Scientist: Our starting design is a 73-residue minibinder against a bacterial Mut7-C RNAse domain-containing protein.

The target sequence is MESREPEAPSPGFLLDGMLGTLAKKMRMLGFDAEFSADEDDTLIRYRSLSEGRIVLTRDARLAERLGEDSWLVSGMDAREEFASVLPFLRPLGLPVKPLTRCLDCNAMLRELDREGARNMVPRYVWMTAERFMVCPRCKKCYWHGTHTDRMLAEIGEMVEALTG

The binder starts as QTEEEELEEFQRELGKQVMEQTPELIEYFKEKGISAEEAAAKLDDFYRRVEEQAPTMYYTRMTRKRYERAQSQ

Modelled complex:
């Protein structure tokens, strides 16, 4: 008898192209957030079902067609957009994993040792940060552990809102 | 027991939705110039992946329903 419980699955997200900054915020939290730019409704539905992705969209007609597999996003900027989906996101209890996804391309980041990061970040970052990560696809470098890390402060605010 | 029955019903209903989408997806493949043989392979892969993701989709829909019920009380 096959188990209905492979490992604990977590949904991904599929965001329309108008939600680029919201996608970055979700990636900051470690959530799997892809874009559906310029795809028709049939392809969006295909990706949602076959990839296990909840569709986030500002298009009310698309949200109606997709029903429970979509969240209708509202708000005038990304902060308000994140707030508008908190009620649906909070109950999912997704683990927050900062510095695990590239903000630009959603790829999983790879850890980079200090010497490997020497020429990829400003010198003061290289001297003070505790951990470095690199995107294997776009080569963007990320770091963690500096005193003035604005990204970690923003992540903290979002985590407080998620657990809140 | 009840949750197992609900997942099985969800998978059955999802299968119906997927079958309803098949003509649209075939038309999409045709418009993109994909051969009938390649389209059939893509459909087989699509059905397999939908089955693999069904538990994830079930749990996300149930979580939403529980939240929405709590808000209406």
């Amino acid at each position: 008898m096959e188990s209905r419980e492979p490992e604990a699955p977590s949904p991904g997200f599929l965001l329309d192209g108008m939600l680029g900054t919201l996608a970055k915020k979700m990636r900051m939290l470690g959530f799997d957030a892809e874009f559906s730019a310029d795809e028709d409704d049939t392809l969006i539905r295909y990706r949602s079902l076959s990839e296990g992705r909840i569709v986030l969209t500002r298009d009310a007609r698309l949200a109606e067609r997709l029903g429970e597999d979509s969240w209708l996003v509202s708000g005038m900027d990304a902060r308000e957009e994140f707030a508008s989906v908190l009620p649906f996101l909070r109950p999912l209890g997704l683990p927050v994993k900062p510095l695990t996804r590239c903000l630009d391309c959603n790829a999983m980041l790879r850890e980079l040792d200090r010497e490997g990061a020497r020429n990829m970040v400003p010198r003061y970052v290289w001297m003070t940060a505790e951990r470095f990560m690199v995107c294997p696809r776009c080569k963007k470098c990320y770091w963690h552990g500096t005193h003035t890390d604005r990204m970690l402060a923003e992540i903290g605010e979002m985590v407080e809102a998620l657990t809140g | 027991q009840t949750e197992e029955e609900e997942l099985e019903e969800f998978q059955r209903e999802l299968g119906k939705q997927v079958m309803e989408q098949t003509p649209e997806l075939i038309e999409y493949f045709k418009e993109k110039g994909i051969s009938a043989e390649e389209a059939a392979a893509k459909l087989d892969d699509f059905y397999r992946r939908v089955e693999e993701q069904a538990p994830t989709m079930y749990y996300t829909r149930m979580t939403r329903k529980r939240y929405e019920r709590a808000q209406s009380q």

How does it sit?

Colleague: All structures and binding outcomes here come from computation, not measurement. The binder's first helix lies against the target helix bearing Thr42, Arg45 and Tyr46. Its second helix covers the target's Leu49 and Ser50, then passes the loop at Glu68 and Asp69 to reach Phe88 and Pro91.

Scientist: The first candidate takes Ala36 to Glu, in the second helix, where alanine has no steady target contact. What happens?

Colleague: It is predicted to be harmless. Glutamate makes no lasting contact either, so its charge probably matters little there.

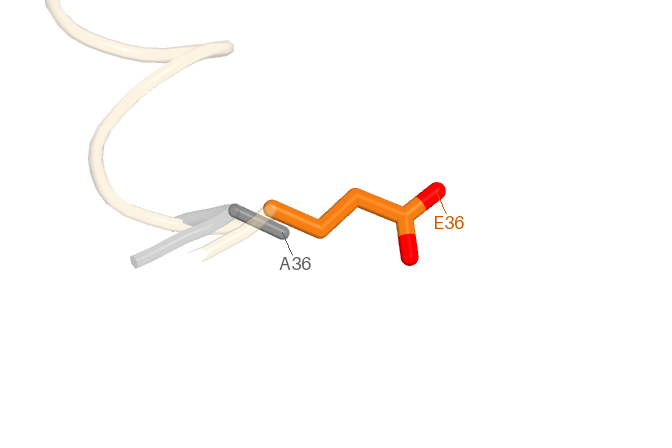
Ala36 to Glu, with the old side chain gray, the new one orange, and no target residue (blue in other close-ups) near enough to draw. Each close-up shows one of several predicted models, with close polar atoms joined by dashes; the text counts only contacts that most of the models share.

Scientist: What about Leu25 to Tyr, Phe46 to Met, Met57 to Arg and Glu68 to Arg?

Colleague: Leu25 rests on the target's Tyr46, Phe46 on its Tyr46, Leu49 and Ser50, and Met57 on its Gly52 and Asp69. The binder's Glu68 grazes target Phe88. The candidate ranks about level. Tyr25 adds the target's Thr42 and Leu49, Met46 keeps phenylalanine's partners, and Arg57 hydrogen-bonds to the backbone of target Ser48 and Leu49. Arg68 finds no partner. Binder Gln21 and Thr60 lose packing, so gains and losses may cancel.

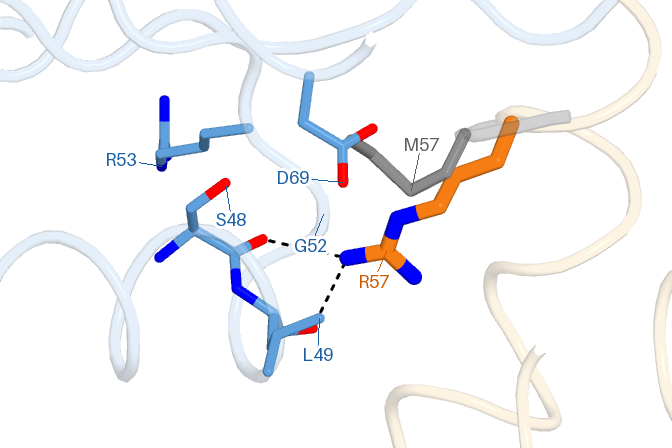
Met57 to Arg, with target Ser48, Leu49, Gly52 and Asp69.

Scientist: And Leu7 to Gln, Gln53 to Leu, Thr63 to Met and Lys65 to His?

Colleague: Leu7 has no steady contact. Gln53 lies against the target's Glu51 and Gly52, Thr63 against its Pro91 and Leu92, and Lys65 forms a salt bridge with its Glu68. Affinity is expected to stay much the same. Gln7 remains free, Leu53 adds target Ser50, Met63 keeps the same neighbors, and His65 hydrogen-bonds to target Glu68. Similar coverage probably explains the tie.

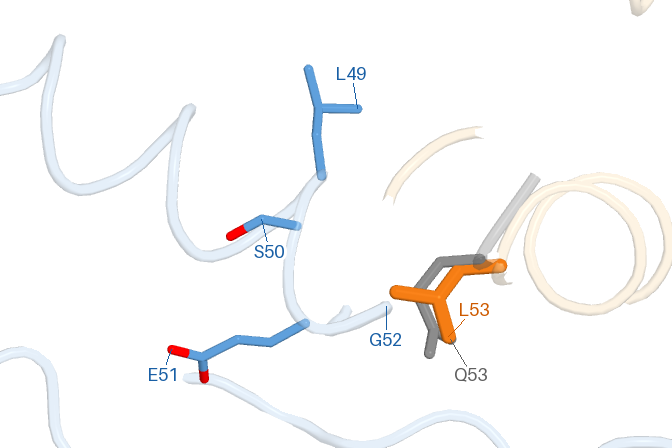
Gln53 to Leu, beside target Ser50, Glu51 and Gly52.

Scientist: Arg49 leans on the target's Ser50. How does Arg49 to Lys fare?

Colleague: It ranks neither better nor worse. Lysine, also long and positive, keeps that contact and seems an adequate stand-in.

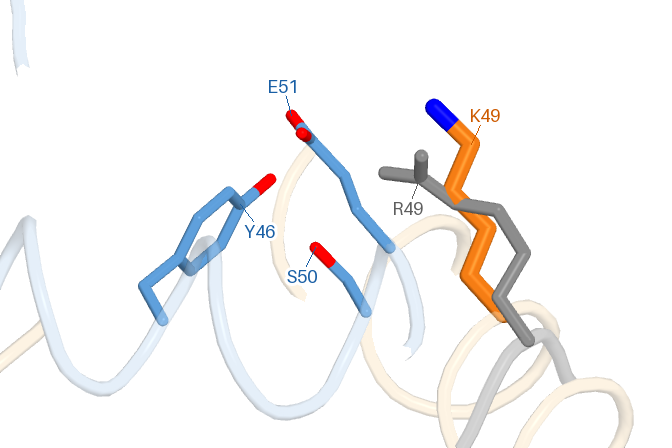
Arg49 to Lys, near target Tyr46, Ser50 and Glu51.

Scientist: Next come Glu4 to Ile, Gln21 to Lys, Phe46 to Asn and Arg61 to Lys.

Colleague: Glu4 has no regular partner. Gln21 touches the target's Arg45, Phe46 covers its Tyr46, Leu49 and Ser50, and Arg61 rests on its Glu68 while pairing with Asp69. This is a far poorer predicted binder, with no reliable placement. Small, polar asparagine may cover that largely hydrophobic patch badly, and Lys21 may repel target Arg45, but neither effect is isolated.

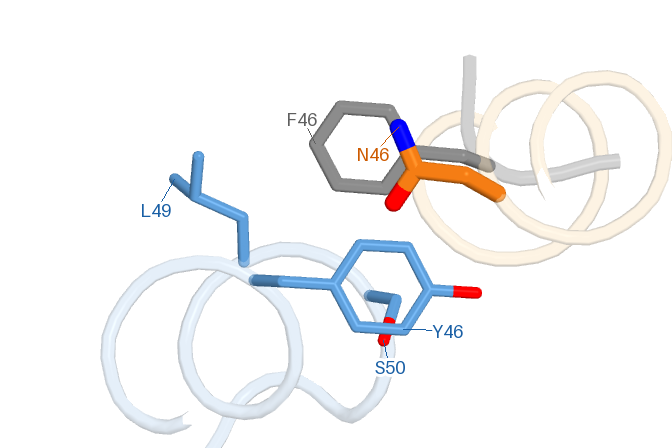
Phe46 to Asn, with target Tyr46, Leu49 and Ser50.

Scientist: What does Gln53 to Pro do, at the contact with target Glu51 and Gly52?

Colleague: It is predicted to be very harmful, leaving the binding pose uncertain. Proline lacks the backbone hydrogen a helix needs. Since leucine was tolerated here, distortion of the second helix is likelier than a need for glutamine.

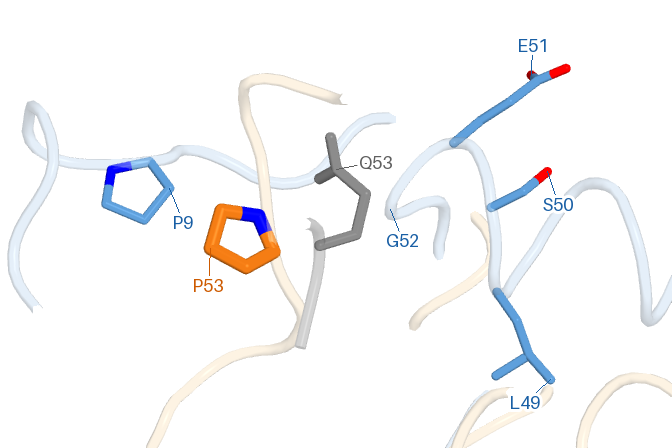
Gln53 to Pro, overlaid on the earlier pose near target Glu51 and Gly52.

Scientist: Then Leu7 to Asp, Glu8 to Asp, Arg64 to Gly and Tyr67 to Val?

Colleague: The first two positions make no steady contact. Arg64 hydrogen-bonds to the backbone of target Ser70 and touches Phe88, while Tyr67 covers the target's Pro87, Phe88 and Pro91. The set is expected to reduce affinity sharply, and no trustworthy pose emerges. Glycine removes a side chain and loosens helices, and valine has little reach, so this end may lose its grip. The blame can't be divided.

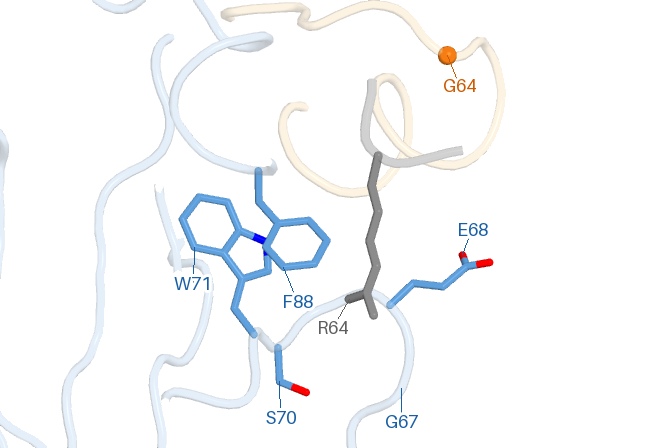
Arg64 to Gly, superimposed on the earlier pose near target Glu68, Ser70 and Phe88.

Scientist: Pro55 sits in the second helix without a steady contact. What about Pro55 to Ala?

Colleague: That is predicted to be harmless. Alanine just brushes the target's Pro9, and its greater liking for helices brings no evident gain.

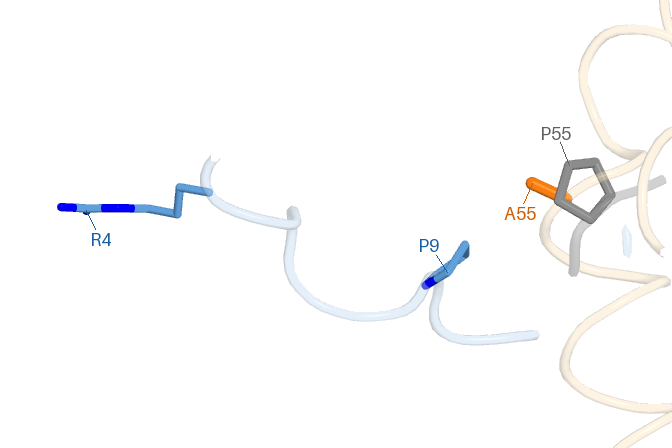
Pro55 to Ala, with target Arg4 and Pro9.

Scientist: How about Phe46 to Trp, Arg49 to Ile, Val50 to Ile and Tyr67 to Phe?

Colleague: The first three cluster around the target's Ser50, with Phe46 and Val50 also on its Leu49. Tyr67 lies over its Pro87, Phe88 and Pro91. The candidate ranks far worse and cannot be placed with confidence. Tryptophan and the isoleucines might crowd a snug patch, though no individual cause is established.

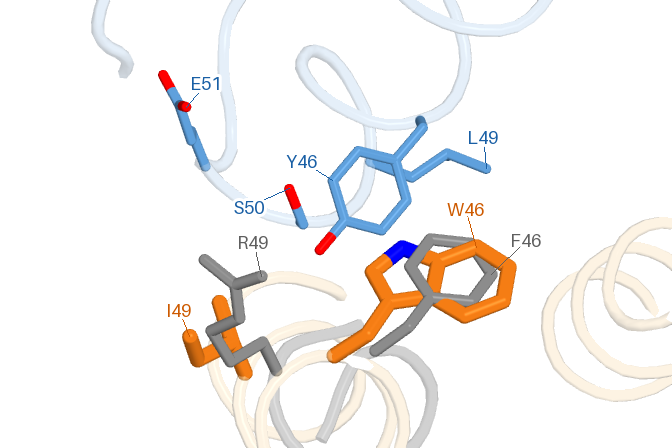
Phe46 to Trp and Arg49 to Ile, by target Tyr46, Leu49, Ser50 and Glu51.

Scientist: And Glu4 to Gln, at a first-helix position with no regular partner?

Colleague: No real change in affinity is expected. Glutamine also stays unengaged, suggesting that this charge is dispensable.

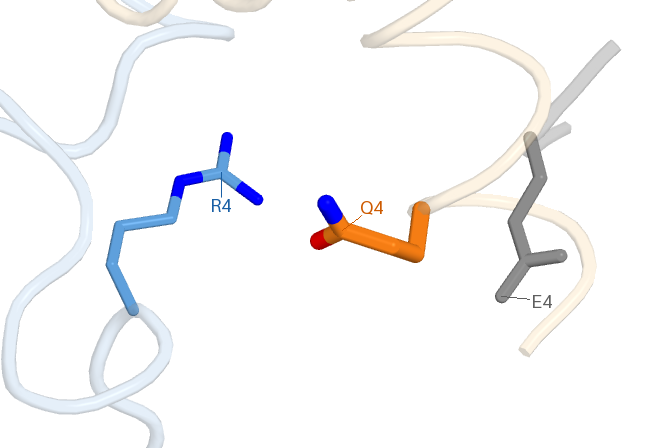
Glu4 to Gln, with target Arg4.

Scientist: Arg61 touches target Glu68 and forms a salt bridge with Asp69. What follows from Arg61 to Pro?

Colleague: A much poorer predicted binder, with no dependable pose. Proline removes the charge pair and probably disturbs the helix, and either could matter.

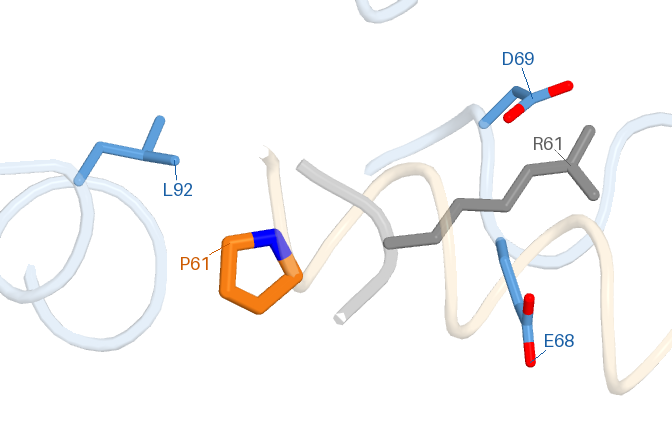
Arg61 to Pro, placed on the earlier pose near target Glu68 and Asp69.

Scientist: Now Glu3 to Asn, Val18 to Leu, Leu25 to Ile and Glu68 to Trp?

Colleague: Glu3 is unengaged, Val18 grazes target Leu49, Leu25 rests on target Tyr46, and the binder's Glu68 skims target Phe88. Together the substitutions are predicted to be strongly harmful. Asn3 hydrogen-bonds to the target's Glu5 and Trp68 meets its Pro87, while Leu18 still only grazes. Ile25 loses target Tyr46, and binder Thr60, Thr63 and Arg64 each lose a contact. The new peripheral contacts apparently can't offset those losses.

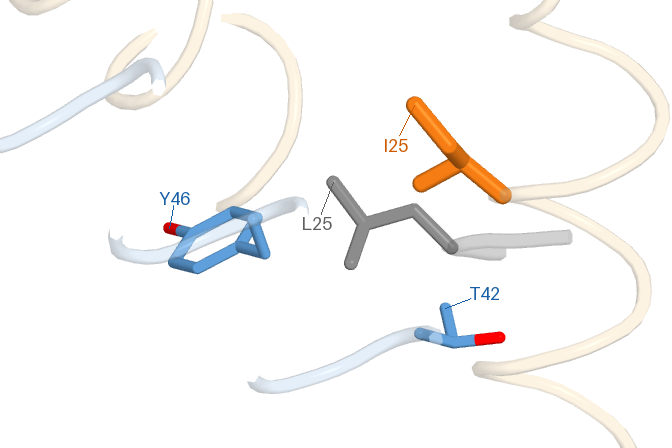
Leu25 to Ile, with target Thr42 and Tyr46.

Scientist: Glu24, in the first helix, hydrogen-bonds to the target's Thr42. What about Glu24 to Asp?

Colleague: It is expected to enhance affinity, and this candidate replaces the starting design as the reference. Aspartate trades that hydrogen bond for a salt bridge with the target's Arg65. The shorter side chain may position the same charge better, and surrounding contacts shift too.

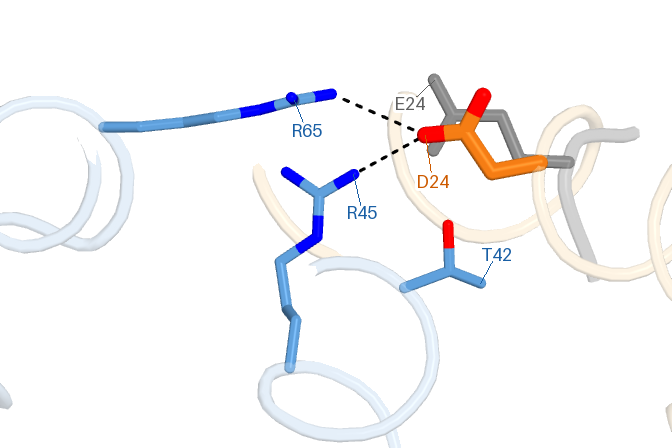
Glu24 to Asp, near target Thr42, Arg45 and Arg65.

Scientist: On that reference, what do Leu14 to Val, Gln21 to Lys, Arg64 to Ala and Lys65 to Arg do?

Colleague: Here Leu14 skims the target's Leu49, and Gln21 hydrogen-bonds to its Arg45 and Thr42 backbone. Arg64 holds target Glu68 by a salt bridge and a backbone hydrogen bond, while Lys65 hardly reaches it. The candidate ranks far worse. Val14 settles on target Leu49 and Arg65 pairs with target Glu68, but Lys21 and Ala64 make no steady contact. Losing both anchors probably outweighs the gains.

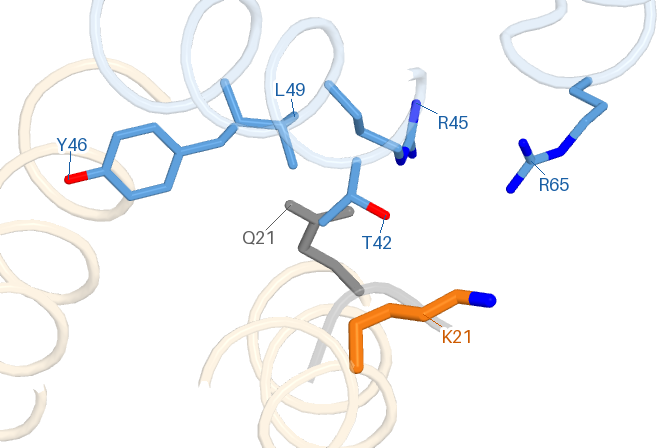
Gln21 to Lys, with target Thr42, Arg45 and Leu49.

Scientist: Tyr28, in the first helix, lies on the target's Leu43. And Tyr28 to Glu?

Colleague: That is predicted to be harmful. Glutamate still touches the target's Leu43, along with Thr42 and Asp40, but brings its negative charge close to that aspartate. Repulsion and the loss of the ring are plausible causes.

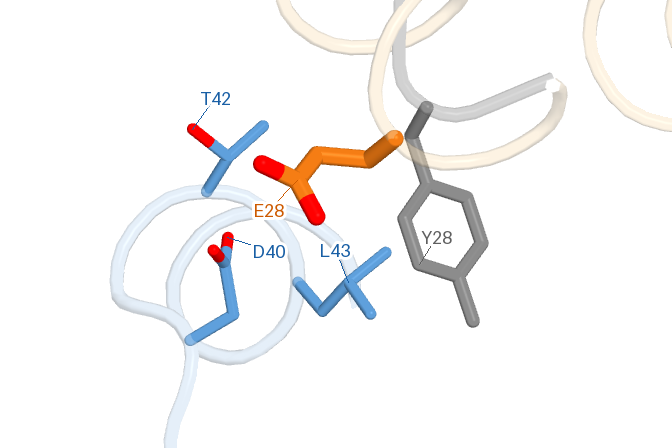
Tyr28 to Glu, beside target Asp40, Thr42 and Leu43.

Scientist: What about Gln21 to Leu, Met57 to Leu, Thr60 to Ile and Tyr67 to Leu?

Colleague: Gln21 has its hydrogen bonds to target Thr42 and Arg45. Met57 touches the target's Gly52 and Asp69, Thr60 its Pro11 and Leu92, and Tyr67 its Pro91. This is a better predicted binder and becomes the reference. Leu21 lies along the target's Arg45, Leu57 moves to its Leu49, Ile60 meets its Pro11 and Ile54, and Leu67 rests on its Phe88. Better hydrophobic matching is the likely reason, with credit belonging to the group. Glutamine's hydrogen bonds seem not to be essential.

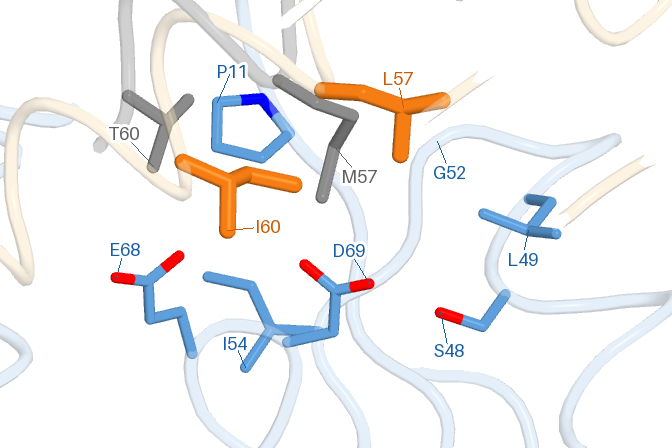
Thr60 to Ile and Met57 to Leu, with target Pro11, Leu49, Gly52 and Ile54.

Scientist: Leu25 now touches target Thr42 and Tyr46. How does Leu25 to Phe compare?

Colleague: It ranks about the same, so the reference stands. Phenylalanine keeps both partners, and binder Phe29 gains target Tyr46, but binder Arg49 loses a salt bridge to target Glu51. Leucine seems to supply enough bulk already.

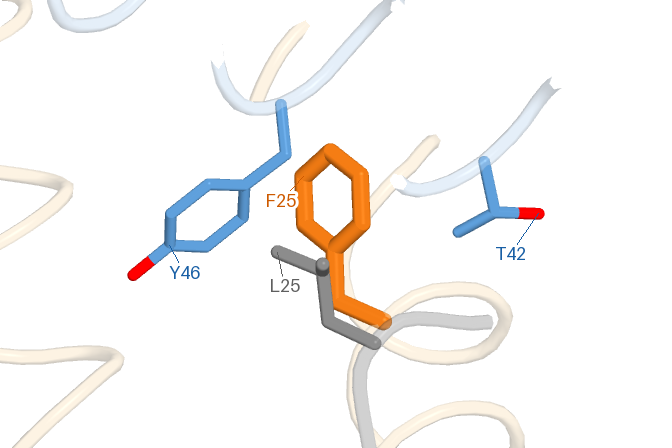
Leu25 to Phe, against target Thr42 and Tyr46.

Scientist: Which design comes out best overall?

Colleague: The one combining Glu24 to Asp with Gln21 to Leu, Met57 to Leu, Thr60 to Ile and Tyr67 to Leu. It ranks far better than the start, with a confidently predicted interface.

Its sequence is QTEEEELEEFQRELGKQVMELTPDLIEYFKEKGISAEEAAAKLDDFYRRVEEQAPTLYYIRMTRKRLERAQSQ

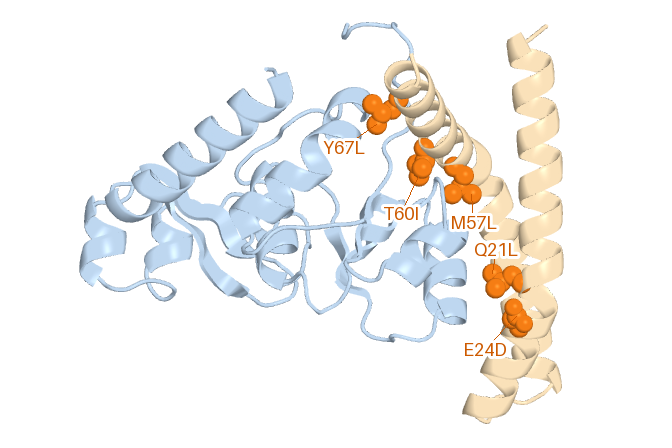
The final complex, with the target pale blue, the binder pale orange and side chains that differ from the start as orange spheres.

Scientist: So what does this target want from a binder?

Colleague: The predictions favor hydrophobic cover over the target's Tyr46 and Leu49, supplied by binder Leu25, Phe46, Val50 and Leu57. As a group with Leu57, they also favor aliphatic side chains at binder positions 21, 60 and 67, facing the target's Arg45, Pro11 and Ile54, and Phe88, respectively.

Around that packing, they favor aspartate at binder position 24, which pairs with target Arg45 in the final design, and tyrosine at 28, which covers target Leu43 and hydrogen-bonds to Asp38. Binder Arg61 and Arg64 are worth keeping for the target's acidic loop and Ser70 backbone.

They argue against proline at binder positions 53 and 61, and against glutamate at 28, beside target Asp40. Lysine at 21, asparagine or tryptophan at 46, isoleucine at 25, and very small residues at 64 are also suspect, though each appears only alongside other substitutions.